Side-chain substitutions in a minibinder against an Immunity protein 63 domain-containing protein

The target is an Immunity protein 63 domain-containing protein from Gammaproteobacteria.

Target sequence: MPMKSIEYIQKEVALIGEALCGESKPAYLFSVASSPTHSGAPHIEIAGDEYHFVVTERGSEFERRKTKDVDDILYWLVEGDVGDLARSCELKNRVEAQDSRRLWFQKELELLNAVNRGWAKRKEAEQKQVLNEHPFRDSI

Starting binder sequence: GPTAAEKETARKQRIAMQIIKNALEESSEEIREEAQEYIDQFEEAMEEENNEGALKALEETAKTAVKEMTKEEAIDLMNKVLRFVPALQI

In silico complex, binder last:
Amino acid sequence: MPMKSIEYIQKEVALIGEALCGESKPAYLFSVASSPTHSGAPHIEIAGDEYHFVVTERGSEFERRKTKDVDDILYWLVEGDVGDLARSCELKNRVEAQDSRRLWFQKELELLNAVNRGWAKRKEAEQKQVLNEHPFRDSI
Amino acid sequence: GPTAAEKETARKQRIAMQIIKNALEESSEEIREEAQEYIDQFEEAMEEENNEGALKALEETAKTAVKEMTKEEAIDLMNKVLRFVPALQI
Repeated sequence: MPMKSIEYIQKEVALIGEALCGESKPAYLFSVASSPTHSGAPHIEIAGDEYHFVVTERGSEFERRKTKDVDDILYWLVEGDVGDLARSCELKNRVEAQDSRRLWFQKELELLNAVNRGWAKRKEAEQKQVLNEHPFRDSI
Repeated sequence: GPTAAEKETARKQRIAMQIIKNALEESSEEIREEAQEYIDQFEEAMEEENNEGALKALEETAKTAVKEMTKEEAIDLMNKVLRFVPALQI
């Protein structure tokens, strides 16, 4: 499959951010960097026939995920920022003594389902794996 | 020995701990000293291949780090850490 450009990926993610947030979108979300930010935010690189998803902080590379599939790189970029939105939403609606993941896991699925049902299913499977190992724990 | 899944969990927990340690560099000496107790517990748990103990120590380290933070700074730290260790409860 022909490679998509960095500019194509940046545009697609920006359009998704606009669809989810409209004018309320924080400037730093859904704004894909093409060079290290060193702030814990990801950036993308294209090397040969692979897209790279890279996370750096203070000059250290913490993660590099590689894929030939543009859907993977778009998913990783979008689900990360959707996570930020979901956690911000949970904080504003926090239910004391409740595991915060109850609200922000649900919000992630709502946001992704509005954009891409396949991505929502992918995230749901990831959430189920997390919960299989670390069930919800409410403080009672 | 540990499974591939257990090794991946440990790897992500080490990344999360480094993120918290980076944030602690901006903290008062009092906070850094308090956090050191939990950092030591984390390292002991990792040496024992005890991912659950490591998770608990990671939680306590993060809670210590946020004591001097604004709400905005705490949210930023949480988002960075939770990308790697979504099981963490803060």

All structures and outcomes here are computed predictions, and none has been checked by experiment.

What does Lys56Gln, in helix 3 of the binder, do to the starting design?

Result: Predicted affinity stays about the same. Lys56 sits near the target's Arg137, another positive residue, whereas neutral glutamine makes no lasting contact. Any relief from repulsion may be offset at binder Arg83, which loses its bonds to target Gly80 and Asp84. The starting design is kept.

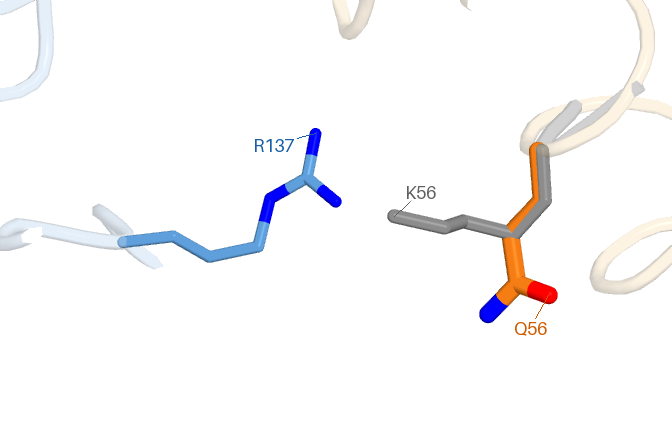
Lys56Gln beside target Arg137, with the old side chain in gray, the new one in orange and the target in blue. Dashes in these pictures mark polar contacts in a single prediction; some don't hold up in repeat predictions, and the text doesn't count them.

How does the mutant with Asn79Glu in binder helix 4 compare?

Result: No real change in affinity is expected. Asn79 rests against target Asp84 and hydrogen-bonds to target Arg87. Glutamate turns that bond into a salt bridge but also brings negative charge close to Asp84, so attraction and repulsion plausibly cancel.

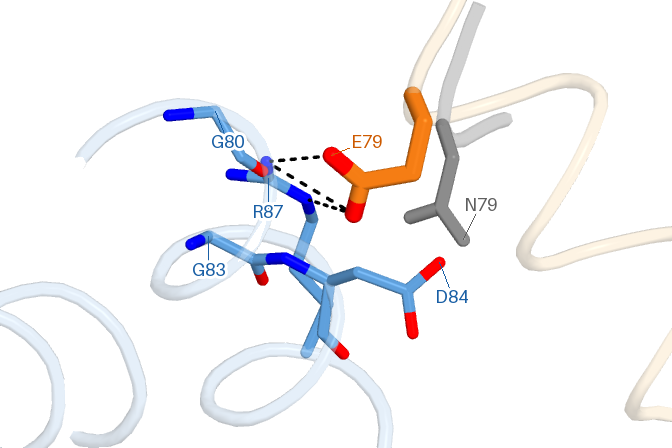
Asn79Glu with target Gly80, Gly83, Asp84 and Arg87.

What follows from Glu26Trp in binder helix 1?

Result: Predicted affinity holds level. The salt bridge from Glu26 to target Arg58 disappears, and the large indole ring only grazes that arginine. This bridge appears dispensable, perhaps because binder Glu25 also pairs with Arg58.

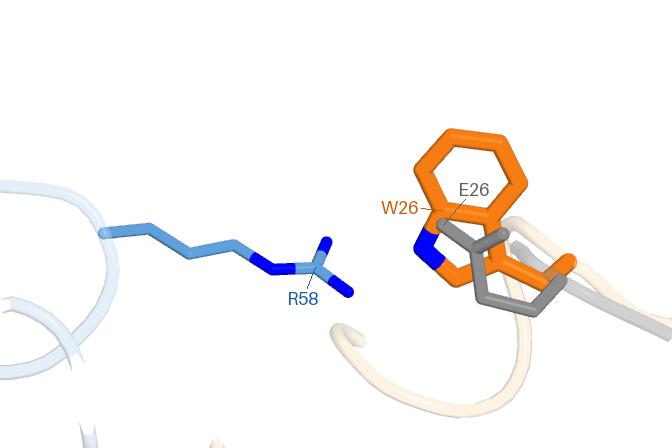
Glu26Trp and target Arg58.

How does Leu55Phe, in binder helix 3, affect the design?

Result: There is a large predicted gain, and this mutant becomes the best design so far. Leucine lies against target His134, while phenylalanine reaches both His134 and Arg137. A flat aromatic ring suits the planar groups of histidine and arginine, which probably explains the benefit. Elsewhere, binder Asn79 and Gln89 gain hydrogen bonds to target Asp84 and Ser100, respectively, although binder Arg83 lets go of target Gly80 and Asp81. Phe55 is carried forward.

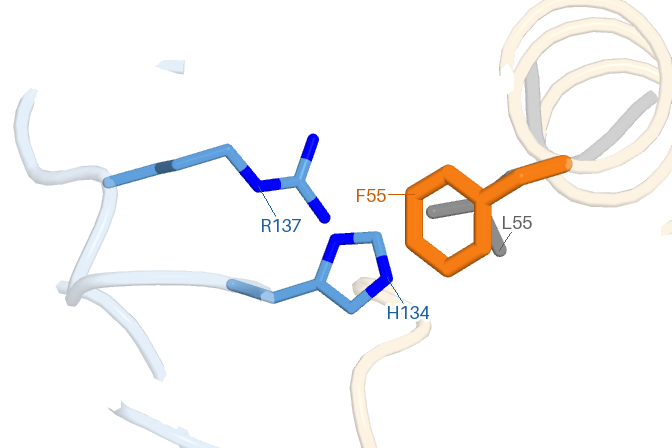
Leu55Phe with target His134 and Arg137.

With Phe55 in place, what is the effect of Asn22Asp in binder helix 1?

Result: Predicted affinity falls. Asn22 hydrogen-bonds to target Glu57 and lies against target Arg58. Aspartate has nearly the same shape and forms a salt bridge with Arg58, but it lacks the amide's hydrogen-bond donor and presents a negative charge to Glu57. That mismatch seems to outweigh the new bridge, and Asn22 stays.

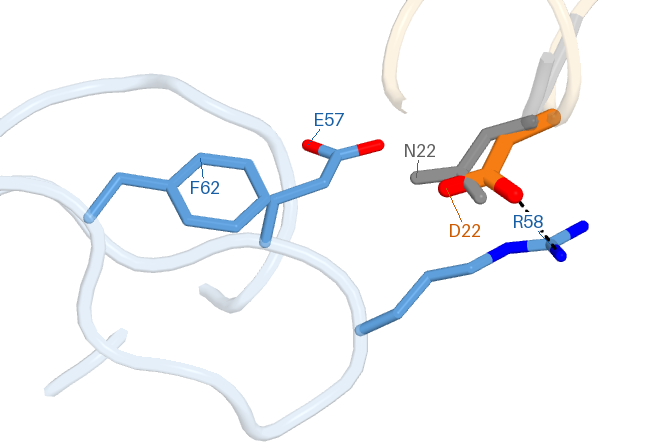
Asn22Asp with target Glu57, Arg58 and Phe62.

Does Glu25Asp, in the same binder helix, alter the prediction?

Result: The mutant is about as likely to bind as the best design so far, by the model. Both acids form a salt bridge with target Arg58, whose long, flexible side chain can presumably accommodate the shorter partner.

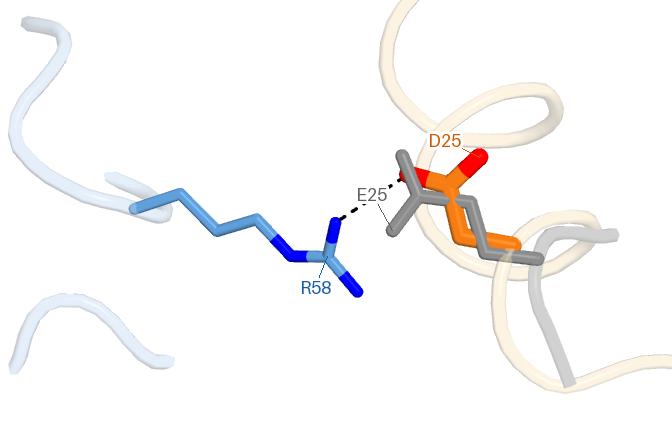
Glu25Asp and target Arg58.

What happens with Ile90Phe, in the loop that ends the binder?

Result: Expected affinity is essentially unchanged. Ile90 has a backbone hydrogen bond with target Arg94, while phenylalanine makes only a glancing contact there. The ring apparently finds no surface to settle on, and the substitution is not kept.

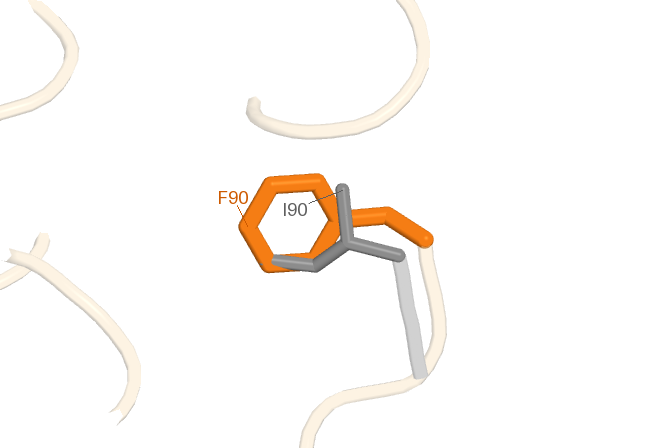
Ile90Phe, with no target residue near enough to be drawn.

How does the design respond to Ile15Ala in binder helix 1?

Result: There is neither a predicted gain nor a loss. Alanine still touches target Phe62, as isoleucine does, and binder Phe84 now meets that ring too. Neighbouring packing may make up for the smaller side chain.

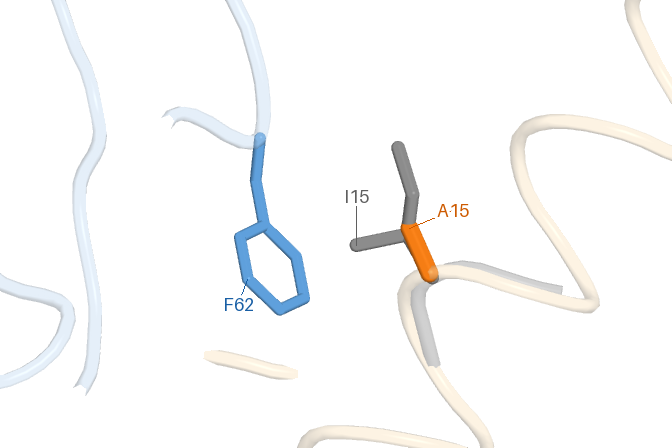
Ile15Ala and target Phe62.

What does Glu59Arg do in binder helix 3?

Result: Predicted affinity falls sharply. Glu59 forms a salt bridge with target Arg137, and the substitution replaces that pair with neighbouring positive charges. Binder Asn22 and Asn79 also lose their hydrogen bonds to target Glu57 and Asp84. Turning attraction into repulsion is the likeliest cause, and the glutamate is retained.

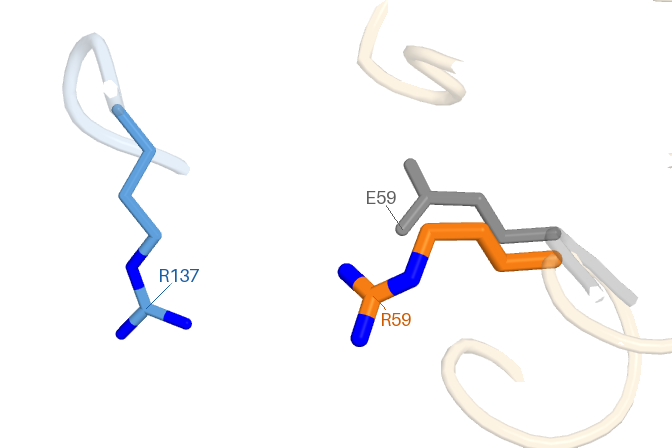
Glu59Arg and target Arg137.

How does Ala87Arg, in the binder's C-terminal loop, fare?

Result: It is expected to reduce affinity greatly. Alanine fits against target His134 and has a backbone hydrogen bond with target Arg137. Arginine keeps both and adds a hydrogen bond to His134, but binder Phe55 loses contact with that histidine and binder Gln89 loses its bonds to target Ser100. The long, charged side chain seems to disturb its neighbours, so alanine stays.

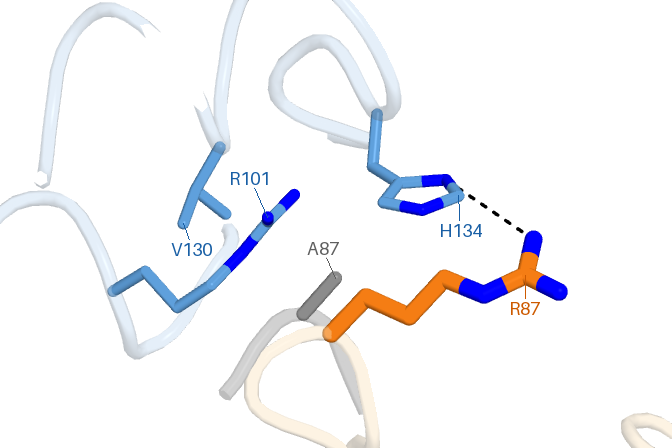
Ala87Arg with target Arg101, Val130 and His134.

What is the outcome of Pro86Phe, in the same binder loop?

Result: The mutant is far less likely to bind, by the model. Proline rests on target Val130, and phenylalanine extends to target Trp104, Phe105 and Gln127 as well. However, the hydrogen bonds from binder Ala87 to target Arg137 and from binder Gln89 to target Asp99 vanish. Proline's rigid ring may hold the loop in a shape that matters more than the added packing. Pro86 remains.

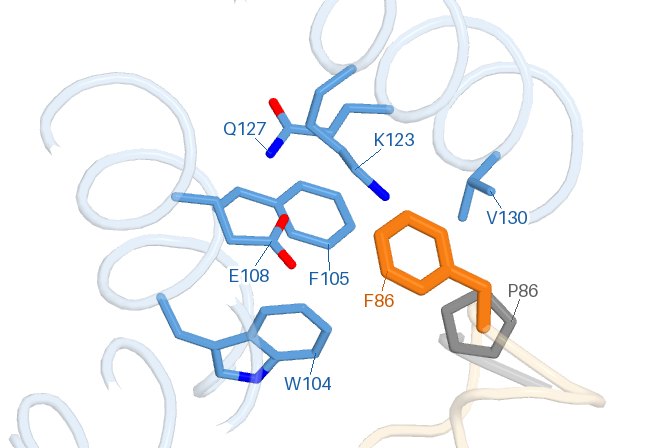
Pro86Phe with target residues including Trp104, Phe105, Gln127 and Val130.

What comes of Gln89Tyr, further along the binder loop?

Result: This is a predicted loss. Glutamine hydrogen-bonds to target Asp99 and Ser100. Tyrosine gives up those bonds, instead lying against target Asp99, Arg101, Trp104 and Arg137 and bonding to the Arg137 backbone, while binder Ala87 loses its own bond to that residue. An amide, able to donate and accept hydrogen bonds within a small space, appears to suit this polar site better, and it is kept.

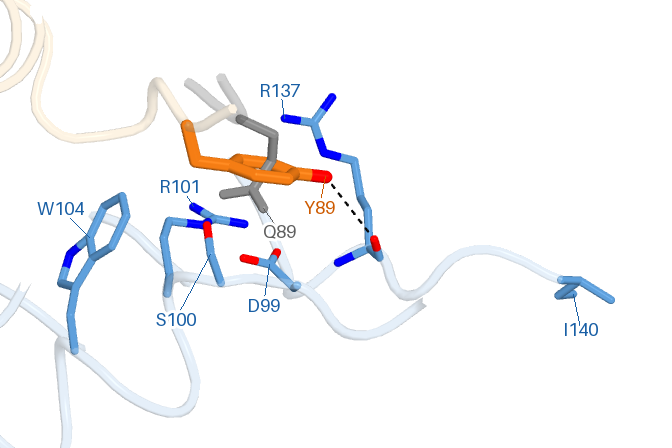
Gln89Tyr with target Asp99, Ser100, Arg101, Trp104, Arg137 and Ile140.

Does Met78Trp, in binder helix 4, change anything?

Result: Predicted affinity hardly moves. Methionine only brushes target Arg94, whereas tryptophan settles against target Arg87 and Leu91. Losses elsewhere may balance this, since binder Lys71 leaves Leu91 and binder Asn22 and Asn79 lose hydrogen bonds to target Glu57 and Asp84.

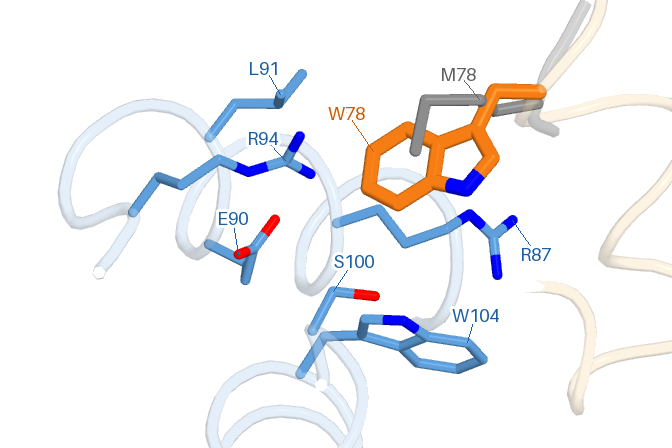
Met78Trp with target residues including Arg87, Leu91 and Arg94.

What is the effect of Ile19Phe in binder helix 1?

Result: Predicted affinity rises, making this mutant the best design so far. Isoleucine contacts only target Phe62, while phenylalanine also covers target Gly40 and Glu57, suggesting that the ring fills space left open before. Binder Arg83 regains its contacts with target Gly80 and Asp81, which may contribute, although some others lapse, including the hydrogen bond from binder Asn79 to target Asp84. Phe19 is carried forward with Phe55.

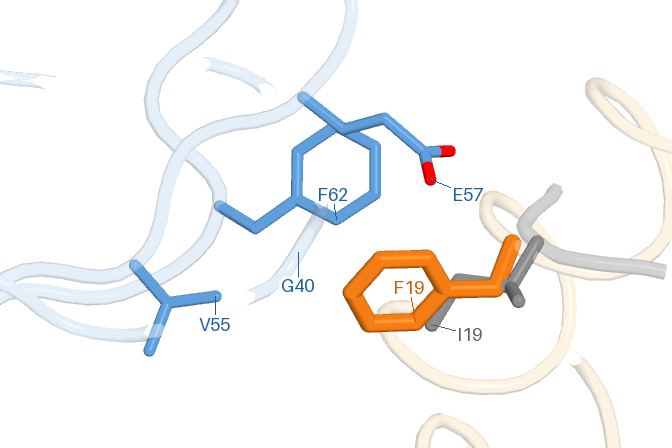
Ile19Phe with target Gly40, Val55, Glu57 and Phe62.

On that background, how does Glu26Asp in binder helix 1 compare?

Result: Affinity is expected to remain similar. Aspartate preserves the salt bridge with target Arg58. Since tryptophan is also tolerated here without that bridge, neither length nor charge seems decisive at this position.

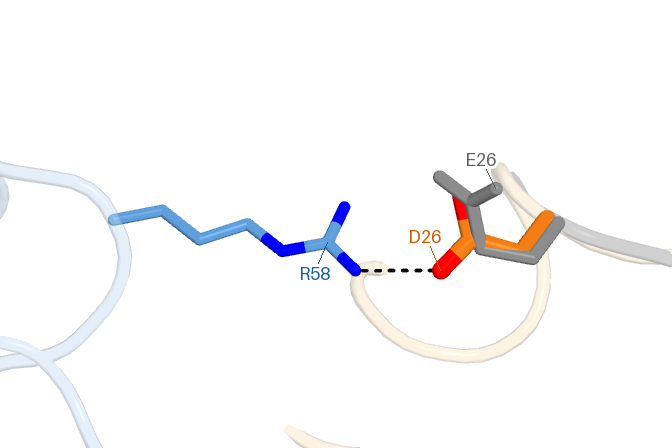
Glu26Asp and target Arg58.

What does Lys80Asn do in binder helix 4?

Result: By the model, binding is about equally likely. Lysine's salt bridge with target Glu57 gives way to a hydrogen bond with the backbone of target Ser39, and binder Arg83 loses touch with target Gly80. One polar contact may simply stand in for the other.

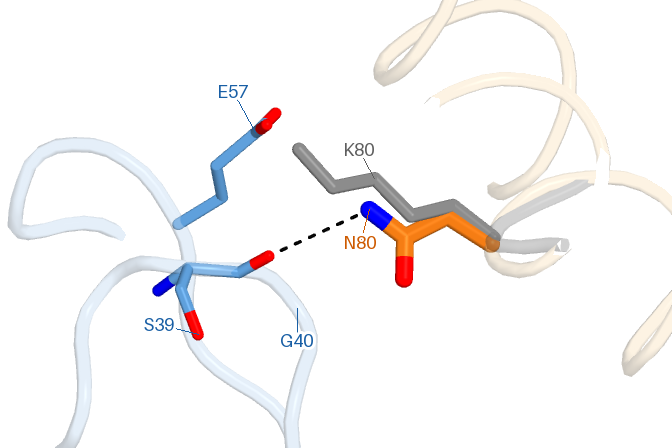
Lys80Asn with target Ser39, Gly40 and Glu57.

How does Ile75Leu, also in binder helix 4, fare?

Result: Predicted affinity is steady. Isoleucine touches target Leu91, and its differently branched isomer reaches target Arg87 and Ser88 as well. Other contacts shift, with binder Pro86 leaving target Phe105, but they do not clearly explain why the broader packing brings no benefit.

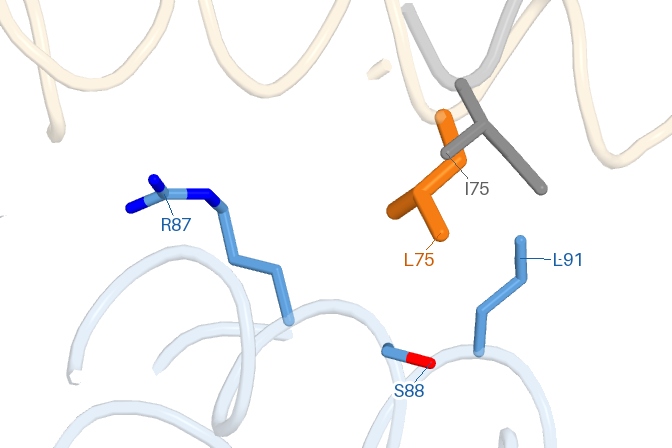
Ile75Leu with target Arg87, Ser88 and Leu91.

What follows from Lys63Arg in binder helix 3?

Result: The substitution leaves modelled affinity much as it is. Lysine has no persistent target contact, and arginine comes near the like-charged target Arg137. Unlike Glu59Arg, this change sacrifices no salt bridge and adds no net charge, which may be why it is tolerated.

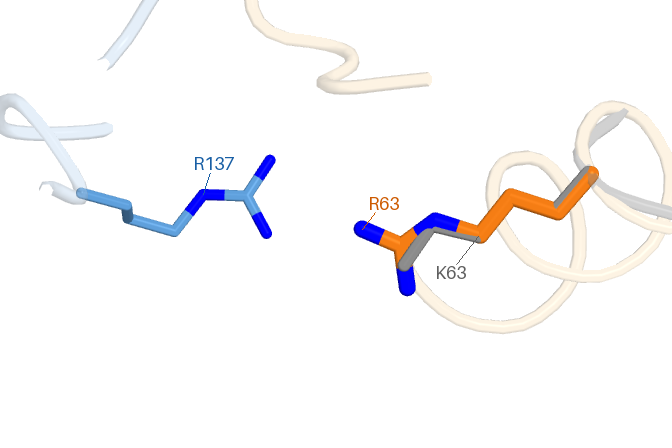
Lys63Arg and target Arg137.

How does the design respond to Arg11Lys in binder helix 1?

Result: No appreciable shift in affinity is predicted. Arginine forms a salt bridge with target Glu63, which the shorter lysine scarcely reaches, and binder Glu8 now lies near that acid. The bridge appears to contribute little, and the best design so far stands.

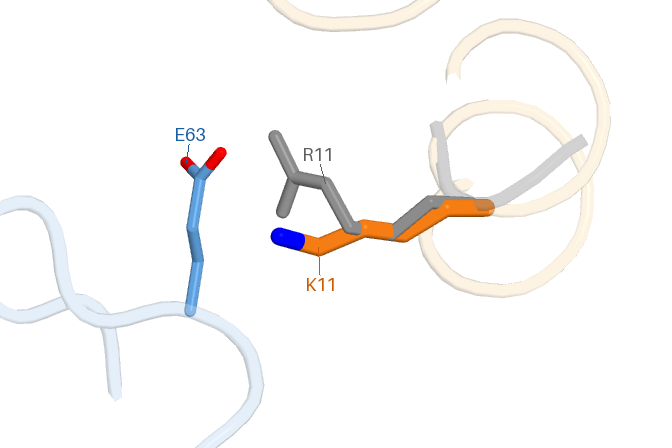
Arg11Lys and target Glu63.

The best design overall combines Leu55Phe and Ile19Phe, and its predicted affinity is far above that of the start, with a confidently modelled interface.

Final binder sequence: GPTAAEKETARKQRIAMQFIKNALEESSEEIREEAQEYIDQFEEAMEEENNEGAFKALEETAKTAVKEMTKEEAIDLMNKVLRFVPALQI

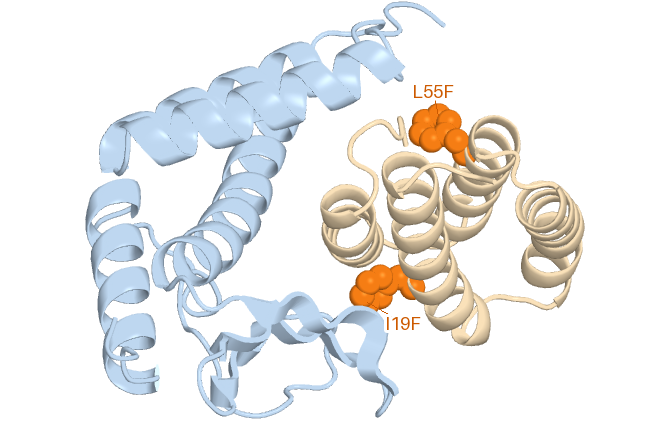
The whole final complex, with the target in pale blue, the binder in pale orange and the substituted side chains Phe19 and Phe55 as orange spheres.

Against this target, the predictions favor aromatic rings at two helical binder positions: Phe55 against target His134 and Arg137, and Phe19 against target Gly40, Glu57 and Phe62. They also favor an acid at binder position 59 to pair with target Arg137, and a neutral amide at position 22 to hydrogen-bond with target Glu57. In the binder's terminal loop, the preferred residues are rigid Pro86 against target Trp104, Phe105 and Val130, small Ala87 beside target His134, and polar Gln89 bonded to target Asp99 and Ser100.

The predictions argue against a positive charge at binder position 59, a negative one at 22, and bulky replacements at 86, 87 or 89, where new contacts come at the expense of existing hydrogen bonds. Binder positions 11, 15, 25, 26, 56, 63, 75, 78, 79, 80 and 90 accept the substitutions tried with little predicted effect. Added contact alone is therefore a poor guide, and a larger side chain seems to help only where it fits without unsettling the loop or the key polar pairs.